Side-chain replacements in a nanobody designed against a Methylomonas PqqD family protein

The target, an HPr-rel-A system PqqD family protein from Methylomonas: MQLNYWPIFINNFIVVKWNIYQSFPIQLAFFDDQIVVFHHGSGETHLLDKNASLILSTIMESEVPICEPALLGMAIEAGLGSVDSQTLAGVLGALQNLQIIEKI

The starting binder, a nanobody (VHH) of 122 residues: QVQLVESGGGLVQPGGSLRLSCAASGFTFSNYRMGWYRQAPGKQRELVARFNHFGVTKYADSVKGRFTISGDNAKNTVYLQMNSLKPEDTAVYYCNAYDLRYVNSGGDNDYWGQGTQVTVSS

Structure prediction before any mutation:
């Protein structure tokens, strides 16, 4: 028997939490179910689709960094529809790449 | 130019109901988070309920299931339906509008009404 001892991993999952990007001002314009983002850091303007707009809005309403399960729950309550966790992760990755949101 | 005028406060017995109204002017609702806060004597102002144009809502735990925030875009009015009122709900209730357009800009994005008194007492 090789080892009778297993390290006790209390799996300290780093709980990934999301917040609005903090390093630069971001200006928003709101149309029906979409948001246009002007990022003062990059100087770029982005039109977000409906899902990305609702997800960004939900992150903004949290006031604290928010994990994906809580974010999904709040967004579904607000009308996101049937979006699975993989689709949510894709939207979060896109928003992160644009420096609109960041991991905490 | 942003103006918020609350109404509907008053004296009510425990278990009763009130509906607060906030008439808003001077802005486009979709750009703002609308909400109700309250402040009891000697306490800090606390969130009661808020929502944005996308329908994302938040309630204080102490009022969840009893209070409902809603809006009427045609009337530029926000409501707070308060049911099953308790003495601990006694406070001045403030309508709030928060400008969502300017993130990390260092400015003050809050606008407040003057408040309406709600008293829950036998």
């Amino acid at each position: 028997m090789q080892l009778n001892y297993w390290p006790i991993f209390i799996n300290n999952f780093i709980v990934v939490k999301w917040n609005i990007y903090q390093s630069f001002p971001i200006q928003l314009a709101f149309f029906d179910d979409q948001i246009v983002v002007f990022h003062h850091g990059s100087g770029e303007t982005h039109l977000l689709d409906k899902n990305a707009s609702l997800i960004l809005s939900t992150i903004m309403e949290s006031e604290v960094p928010i994990c994906e399960p809580a974010l999904l729950g709040m967004a579904i309550e607000a009308g996101l529809g049937s979006v699975d966790s993989q689709t949510l992760a894709g939207v979060l990755g896109a928003l992160q790449n644009l420096q609109i949101i960041e991991k905490i | 130019q942003v103006q918020l005028v609350e109404s509907g406060g008053g004296l009510v017995q425990p278990g009763g109901s009130l509906r607060l109204s906030c008439a808003a002017s001077g802005f486009t609702f979709s750009n703002y988070r609308m909400g109700w806060y309250r402040q009891a004597p000697g306490k800090q102002r606390e969130l009661v309920a808020r929502f944005n144009h996308f329908g994302v809502t938040k309630y204080a735990d102490s009022v969840k299931g009893r209070f409902t925030i809603s809006g009427d875009n045609a009337k530029n009015t926000v409501y707070l339906q308060m049911n099953s009122l308790k003495p601990e709900d006694t406070a001045v209730y403030y309508c709030n509008a928060y400008d969502l357009r300017y993130v990390n800009s260092g400015g003050d994005n809050d606008y407040w009404g003057q408040g309406t008194q709600v008293t829950v007492s036998s």

All three binder loops reach the site. In CDR3, Arg101 and Val103 pair through their backbones with target strand residues Leu28 and Ile26. In CDR2, Phe54 lies between the target's Phe30 to Ile35 segment and the helix bearing Ser53, Leu54 and Ser57. Farther along that helix, target Glu61 forms salt bridges with binder Arg33 of CDR1 and Arg50 of CDR2. Numbering is sequential along each chain and follows no antibody scheme.

All structures and binding changes described here are computed predictions, not laboratory measurements. Each trial modifies the best design so far, called the reference, and is compared with it.

1. If p.Arg101Leu is applied to the binder, predicted binding falls sharply. In the reference, this CDR3 arginine rests against target Phe30 while its backbone hydrogen-bonds to that of target Leu28. Leucine offers the same backbone groups, which suggests that the side chain matters, but the variant cannot be placed reliably enough to show how. Arg101 stays.

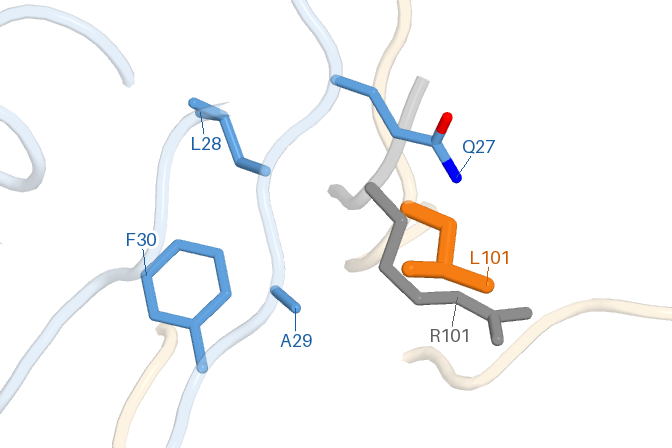
Binder p.Arg101Leu beside target Leu28 and Phe30, with the old side chain in gray, the new one in orange and target residues in blue. Dashes in these pictures mark polar contacts in a single prediction; the description keeps to bonds found in a majority of the models.

2. Introduced into the reference, p.Asn104Phe produces a large loss in predicted binding. Asn104, in CDR3, hydrogen-bonds to the target backbone at Tyr21 and Phe24 and touches Gln22 in the same loop. A phenyl ring is bulkier and lacks the amide's hydrogen-bonding groups, which may explain why no dependable complex emerges. The replacement is discarded.

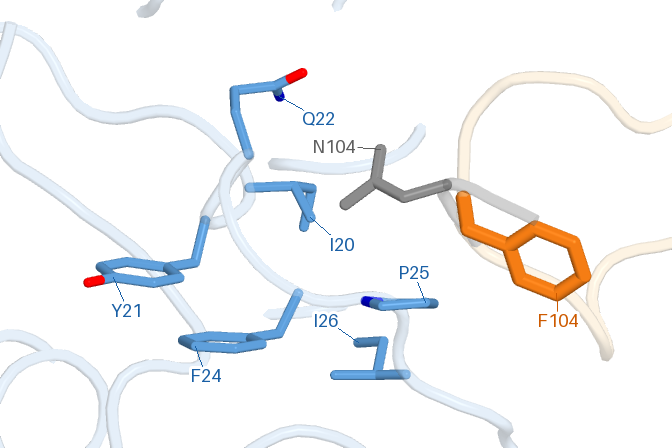
Binder p.Asn104Phe near target Tyr21, Gln22 and Phe24.

3. The replacement p.Val103Ile is predicted to make the nanobody a looser binder than the reference. Valine at this CDR3 position nestles among target Ile20, Ile26 and Leu28. Isoleucine keeps the backbone bond to Ile26 and the packing against Ile26 and Leu28, but loses Ile20. Both side chains are hydrophobic and beta-branched, so the extra carbon probably spoils a close fit. Valine is retained.

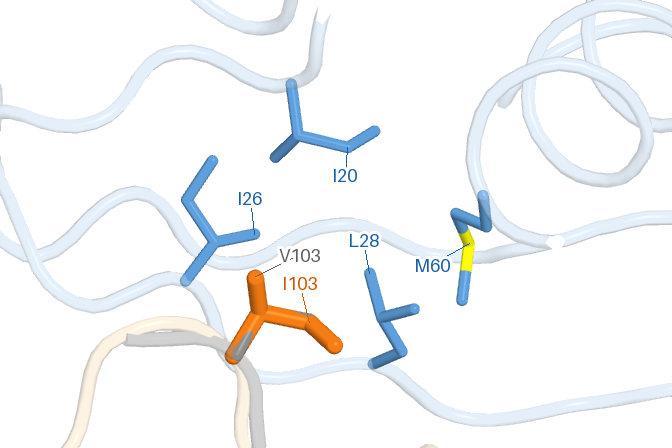
Binder p.Val103Ile among target Ile20, Ile26, Leu28 and Met60.

4. If p.Lys58Ile is made, binding is expected to improve. The CDR2 lysine only grazes target Ser62 and Glu63, whereas isoleucine lies against target Glu61 and Met74. Binder His53 also gains contact with target Phe30. A compact nonpolar group seems to use this surface better than a flexible charge that forms no salt bridge. This variant becomes the reference.

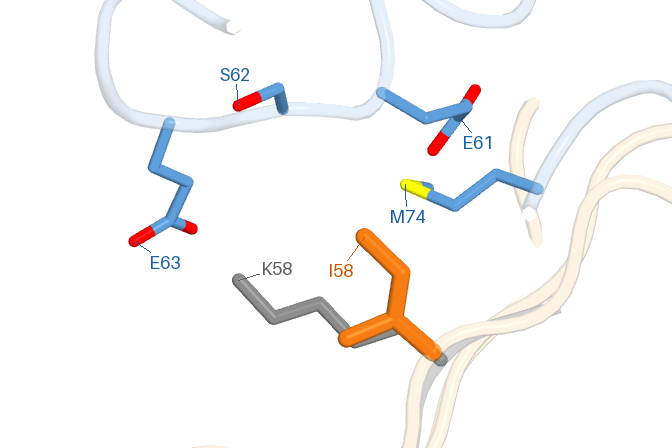
Binder p.Lys58Ile with target Glu61, Ser62, Glu63 and Met74.

5. After p.Ser30Arg, modelled binding is better than that of the reference. The short CDR1 serine scarcely reaches target Phe30. Arginine lies against that residue and hydrogen-bonds to its backbone, while binder His53 gives up its own contact there. The longer side chain plausibly helps by supplying both a packing surface and hydrogen-bond donors. Arg30 is carried forward with Ile58.

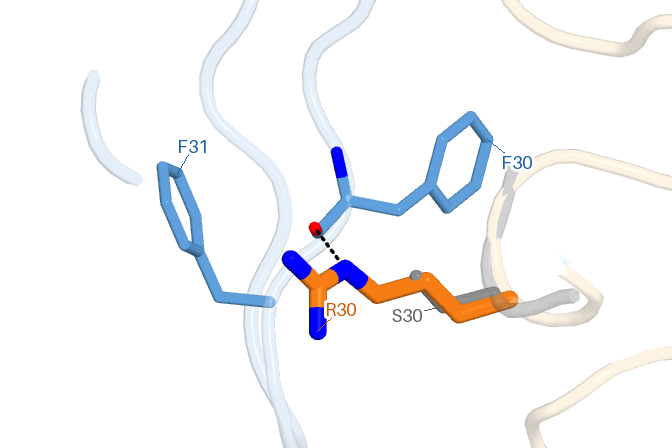
Binder p.Ser30Arg beside target Phe30 and Phe31.

6. If p.Val56Gly is applied, computed binding drops steeply. Val56 of CDR2 contacts Thr58, Glu61 and Ala78 on the target's helices. Glycine removes that packing surface and makes the backbone more flexible. Either effect could contribute, though the variant's position on the target is too uncertain to tell. The reference stands.

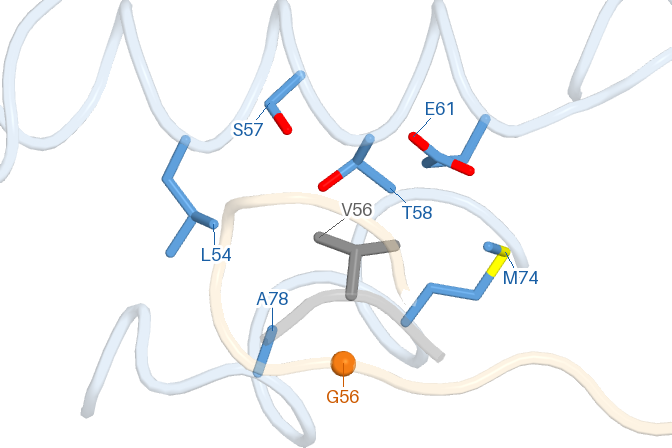
Binder p.Val56Gly, laid onto the earlier design's pose, near target Thr58, Glu61 and Ala78.

7. Introduced together, p.Phe54Leu/p.Val56Gly/p.Leu100Met produce a large loss in predicted binding. In the reference, binder Phe54 touches target Phe30, Asp33, Ile35, Ser53, Leu54 and Ser57, and Leu100 of CDR3 meets target Phe30 and Met60. The variant yields no trustworthy arrangement and is dropped. Because glycine at binder position 56 is already very costly alone, little can be learned about the other two replacements.

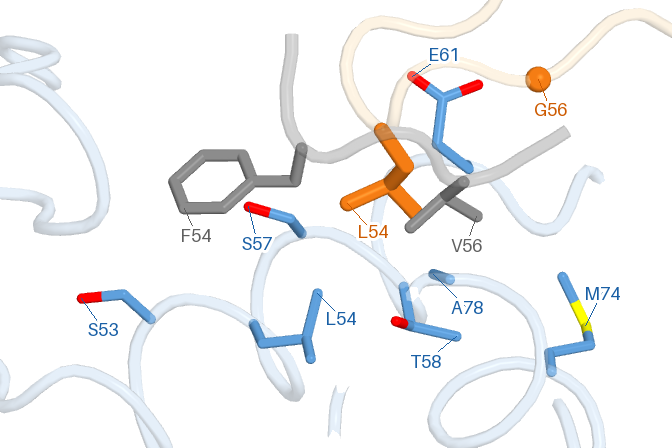
Binder p.Phe54Leu/p.Val56Gly with target Leu54, Ser57, Thr58 and Glu61.

8. The combination p.His53Trp/p.Leu100Phe/p.Arg101Tyr is predicted to give a much looser binder. His53 of CDR2 hydrogen-bonds to the target backbone at Phe31 and Asp32. In CDR3, Leu100 contacts target Phe30 and Met60, and Arg101 contacts target Leu28 and Phe30. Three bulky aromatic groups may crowd this region, but the modelled complex is unreliable and no single replacement can be blamed. None is kept.

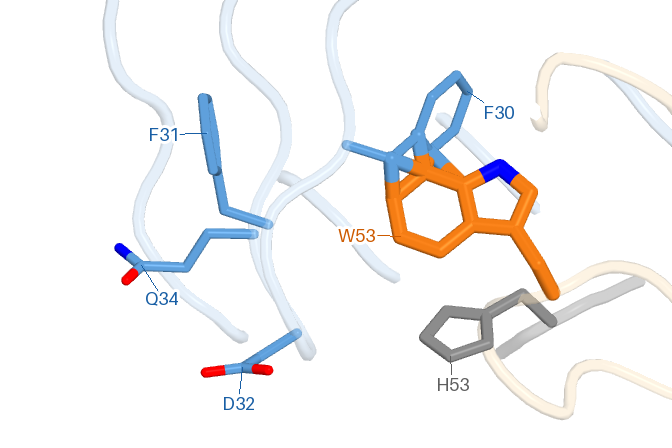
Binder p.His53Trp near target Phe30, Phe31, Asp32 and Gln34.

9. If p.Val56Met is made, binding is expected to be compromised. Methionine keeps valine's contacts with target Thr58 and Ala78 and reaches Leu54 and Ser57, but leaves Glu61. Its neighbors are affected too: binder Phe54 loses target Phe30 and Leu54, and binder Ile58 loses target Met74. Taken with trial 6, this suggests that the position needs a side chain large enough to pack yet small enough to leave its neighbors undisturbed. Val56 remains.

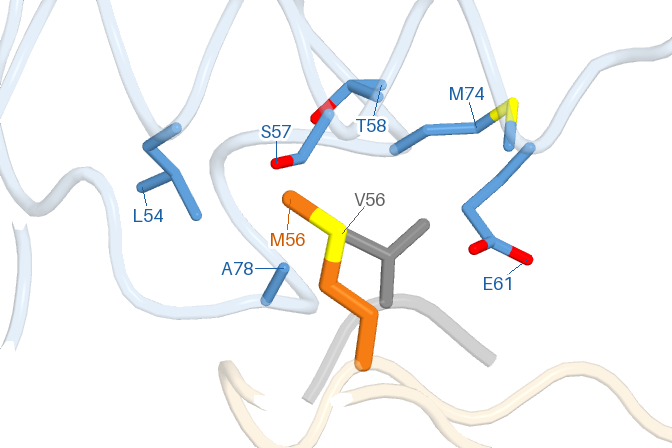
Binder p.Val56Met among target Leu54, Ser57, Thr58, Glu61 and Ala78.

10. After p.Asn31Asp, predicted binding is about on par with that of the reference. Both asparagine and aspartate merely brush target Phe30 from CDR1. The two are alike in shape, and the added negative charge apparently matters little at the rim of the interface. The reference is unchanged.

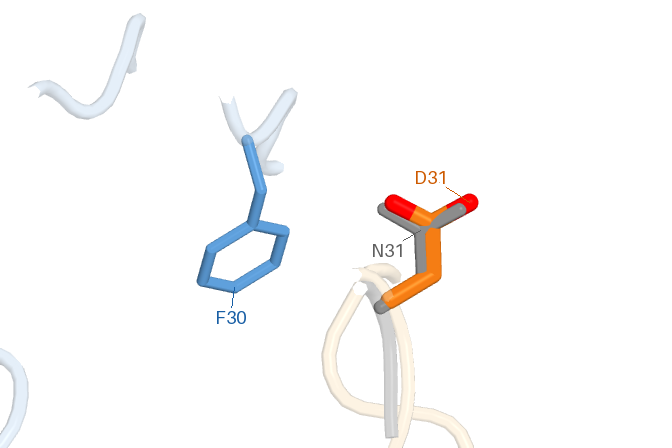
Binder p.Asn31Asp beside target Phe30.

11. If p.Arg50Met is applied, modelled binding goes down markedly. This CDR2 arginine forms salt bridges with target Glu61 and Glu63 and hydrogen-bonds to the Glu61 backbone. Methionine is long but uncharged, and its side chain cannot donate such a bond. Loss of the charge pairing is the likely reason that the variant finds no well-defined placement. Arg50 is kept.

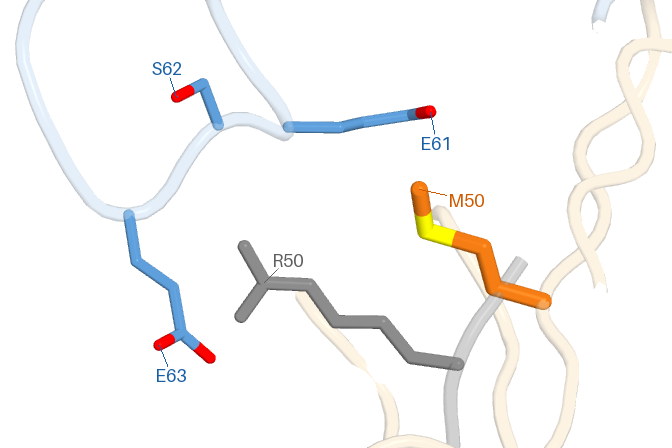
Binder p.Arg50Met with target Glu61, Ser62 and Glu63.

12. Introduced into the reference, p.Asn31Arg/p.Phe54Val/p.Gly55Arg produce a severe loss in computed binding. Binder Asn31 and Gly55 only skim target Phe30 and Ala78, respectively, whereas binder Phe54 is extensively packed. Removal of the ring is therefore the natural suspect, although this trial cannot separate it from the two added arginines and gives no credible complex to inspect. All three are set aside.

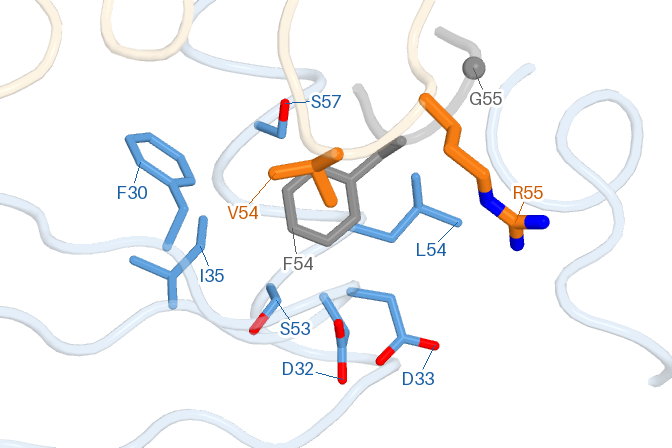
Binder p.Phe54Val/p.Gly55Arg near target Phe30, Asp33, Ile35 and Leu54.

13. The replacement p.Tyr102Ile is predicted to make the nanobody a far looser binder. Tyr102 lies against target Gln27, between the two CDR3 residues that pair with the target strand. Isoleucine makes only glancing contact with target Ile26 and Gln27, and adjacent binder Val103 no longer packs against Ile26. The flat ring may cover the strand, and steady its neighbor, in a way that a shorter branched group cannot. Tyrosine stays.

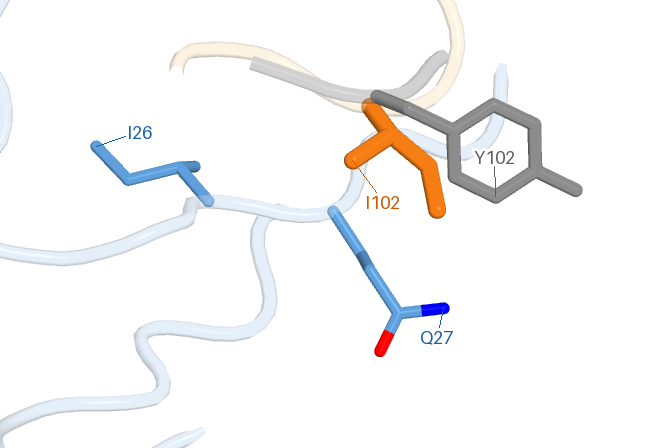
Binder p.Tyr102Ile beside target Ile26 and Gln27.

14. If p.Asn31Asp/p.Gly55Asn/p.Gly107Ile are made together, binding is expected to improve. Binder positions 31 and 55 still only graze target Phe30 and Ala78, and position 107 in CDR3 has no persistent target contact before or after. Elsewhere, binder His53 gains packing with target Asp32, and binder Phe54 with target Gln34. Meanwhile, binder Val103 loses target Ile20, and binder Asn104 loses its bond to target Phe24. These mixed changes do not clearly explain the gain. Asp31 alone makes little difference in trial 10, which points to the other replacements or to the combination. All three enter the reference.

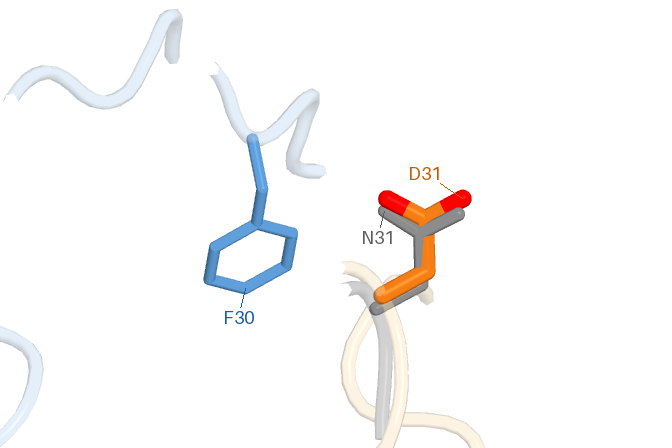
Binder p.Asn31Asp with target Phe30.

15. After p.Phe54Gly, predicted binding is far worse than that of the reference. The binder's ring now spans target Phe30, Asp33, Gln34 and Ile35 on one side and Ser53, Leu54 and Ser57 on the other. Glycine presumably leaves this space empty, and the variant has no convincing fit to the target. It is rejected.

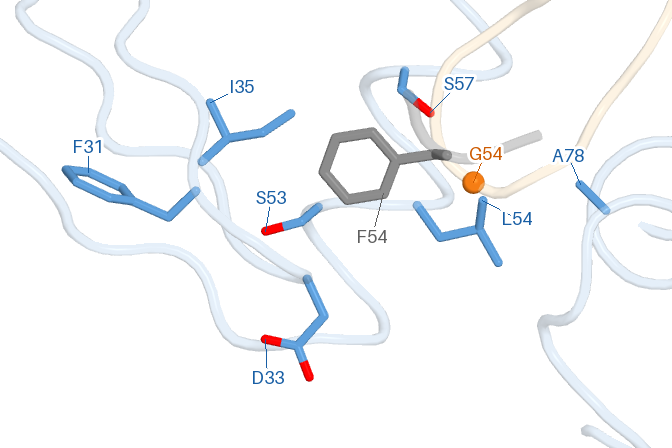
Binder p.Phe54Gly, laid onto the earlier design's pose, near target Asp33, Ile35, Leu54 and Ser57.

16. If p.Arg101Leu is applied to the present reference, computed binding falls sharply, as in trial 1. Here the contacts can be read: leucine preserves both the backbone bond to target Leu28 and the packing against target Phe30. However, binder Arg30 loses its bond to the target Phe30 backbone, and binder His53 loses its bond to the target Phe31 backbone and its packing with Asp32. Arginine may thus help position the other loops against this stretch of the target. It is retained.

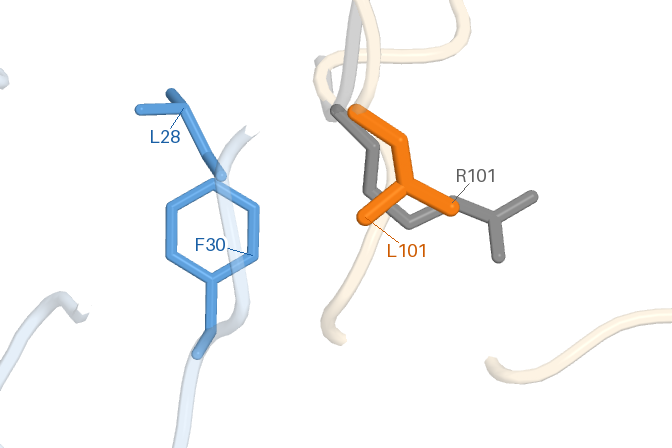
Binder p.Arg101Leu with target Leu28 and Phe30.

17. Introduced into the present reference, p.Asn104Phe produces a large loss in modelled binding, as in trial 2. The new ring finds target Ile20, but the hydrogen bond to the target Tyr21 backbone disappears. A hydrophobic contact appears to be a poor exchange for a polar link to this loop. Asn104 stays.

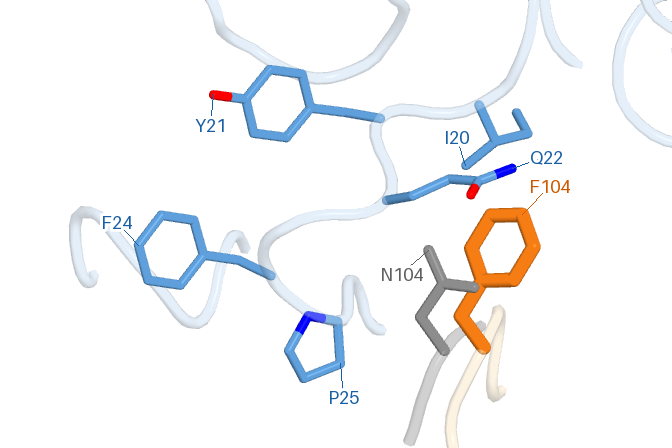
Binder p.Asn104Phe near target Ile20, Tyr21 and Phe24.

18. The replacement p.Phe54Val is predicted to give a much looser binder, with no settled position on the target. Valine is hydrophobic but probably too short to bridge from target Phe30 and Ile35 to the helix, as the ring does. Its cost without any accompanying replacement supports the suspicion raised in trial 12. Phenylalanine is kept.

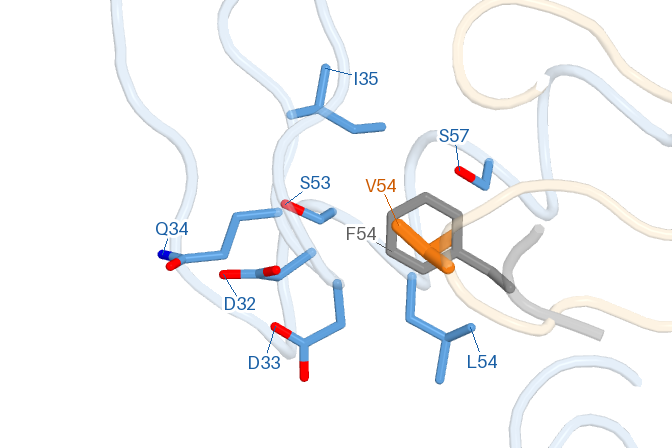
Binder p.Phe54Val among target Asp33, Gln34, Ile35, Ser53 and Ser57.

The best design overall is that of trial 14, which carries p.Ser30Arg/p.Asn31Asp/p.Gly55Asn/p.Lys58Ile/p.Gly107Ile. Its predicted binding is far better than that of the starting nanobody, and its interface is modelled with confidence.

The final sequence: QVQLVESGGGLVQPGGSLRLSCAASGFTFRDYRMGWYRQAPGKQRELVARFNHFNVTIYADSVKGRFTISGDNAKNTVYLQMNSLKPEDTAVYYCNAYDLRYVNSGIDNDYWGQGTQVTVSS

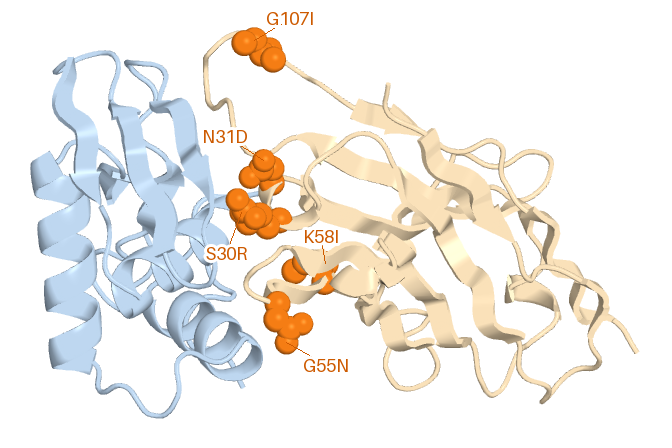
The whole final complex, with the target in pale blue, the binder in pale orange and side chains that differ from the start as orange spheres.

Against the target's helices, the predictions favor a binder with a large aromatic group at position 54, a compact hydrophobic one at 56 and a positive charge at 50 facing target Glu61 and Glu63. Phenylalanine, valine and arginine fill these roles. Binder Arg33 and Asn52 also engage Glu61, while binder His53 bonds to the backbone of target Phe31 and Asp32, and binder Leu100 covers target Phe30 and Met60, though none of these four is tested alone.

Along the target strand and the loop before it, the predictions favor leaving the contacting part of CDR3 intact: Arg101 and Val103 for backbone pairing and close packing, the Tyr102 ring over target Gln27, and a small polar Asn104 at the target Tyr21 backbone. The room for gains appears to lie at the margins. A long hydrogen-bond donor is favored at binder position 30, and isoleucine over lysine at 58, although Ile58 is not among the final model's main contacts. Binder Asp31, Asn55 and Ile107 are supported only as a group.

The binder changes to avoid, by these predictions, are shrinking Phe54, removing or lengthening the Val56 side chain, neutralizing Arg50, enlarging Val103, exchanging Arg101 or Tyr102 for a branched aliphatic residue, and trading the Asn104 amide for a hydrophobic ring.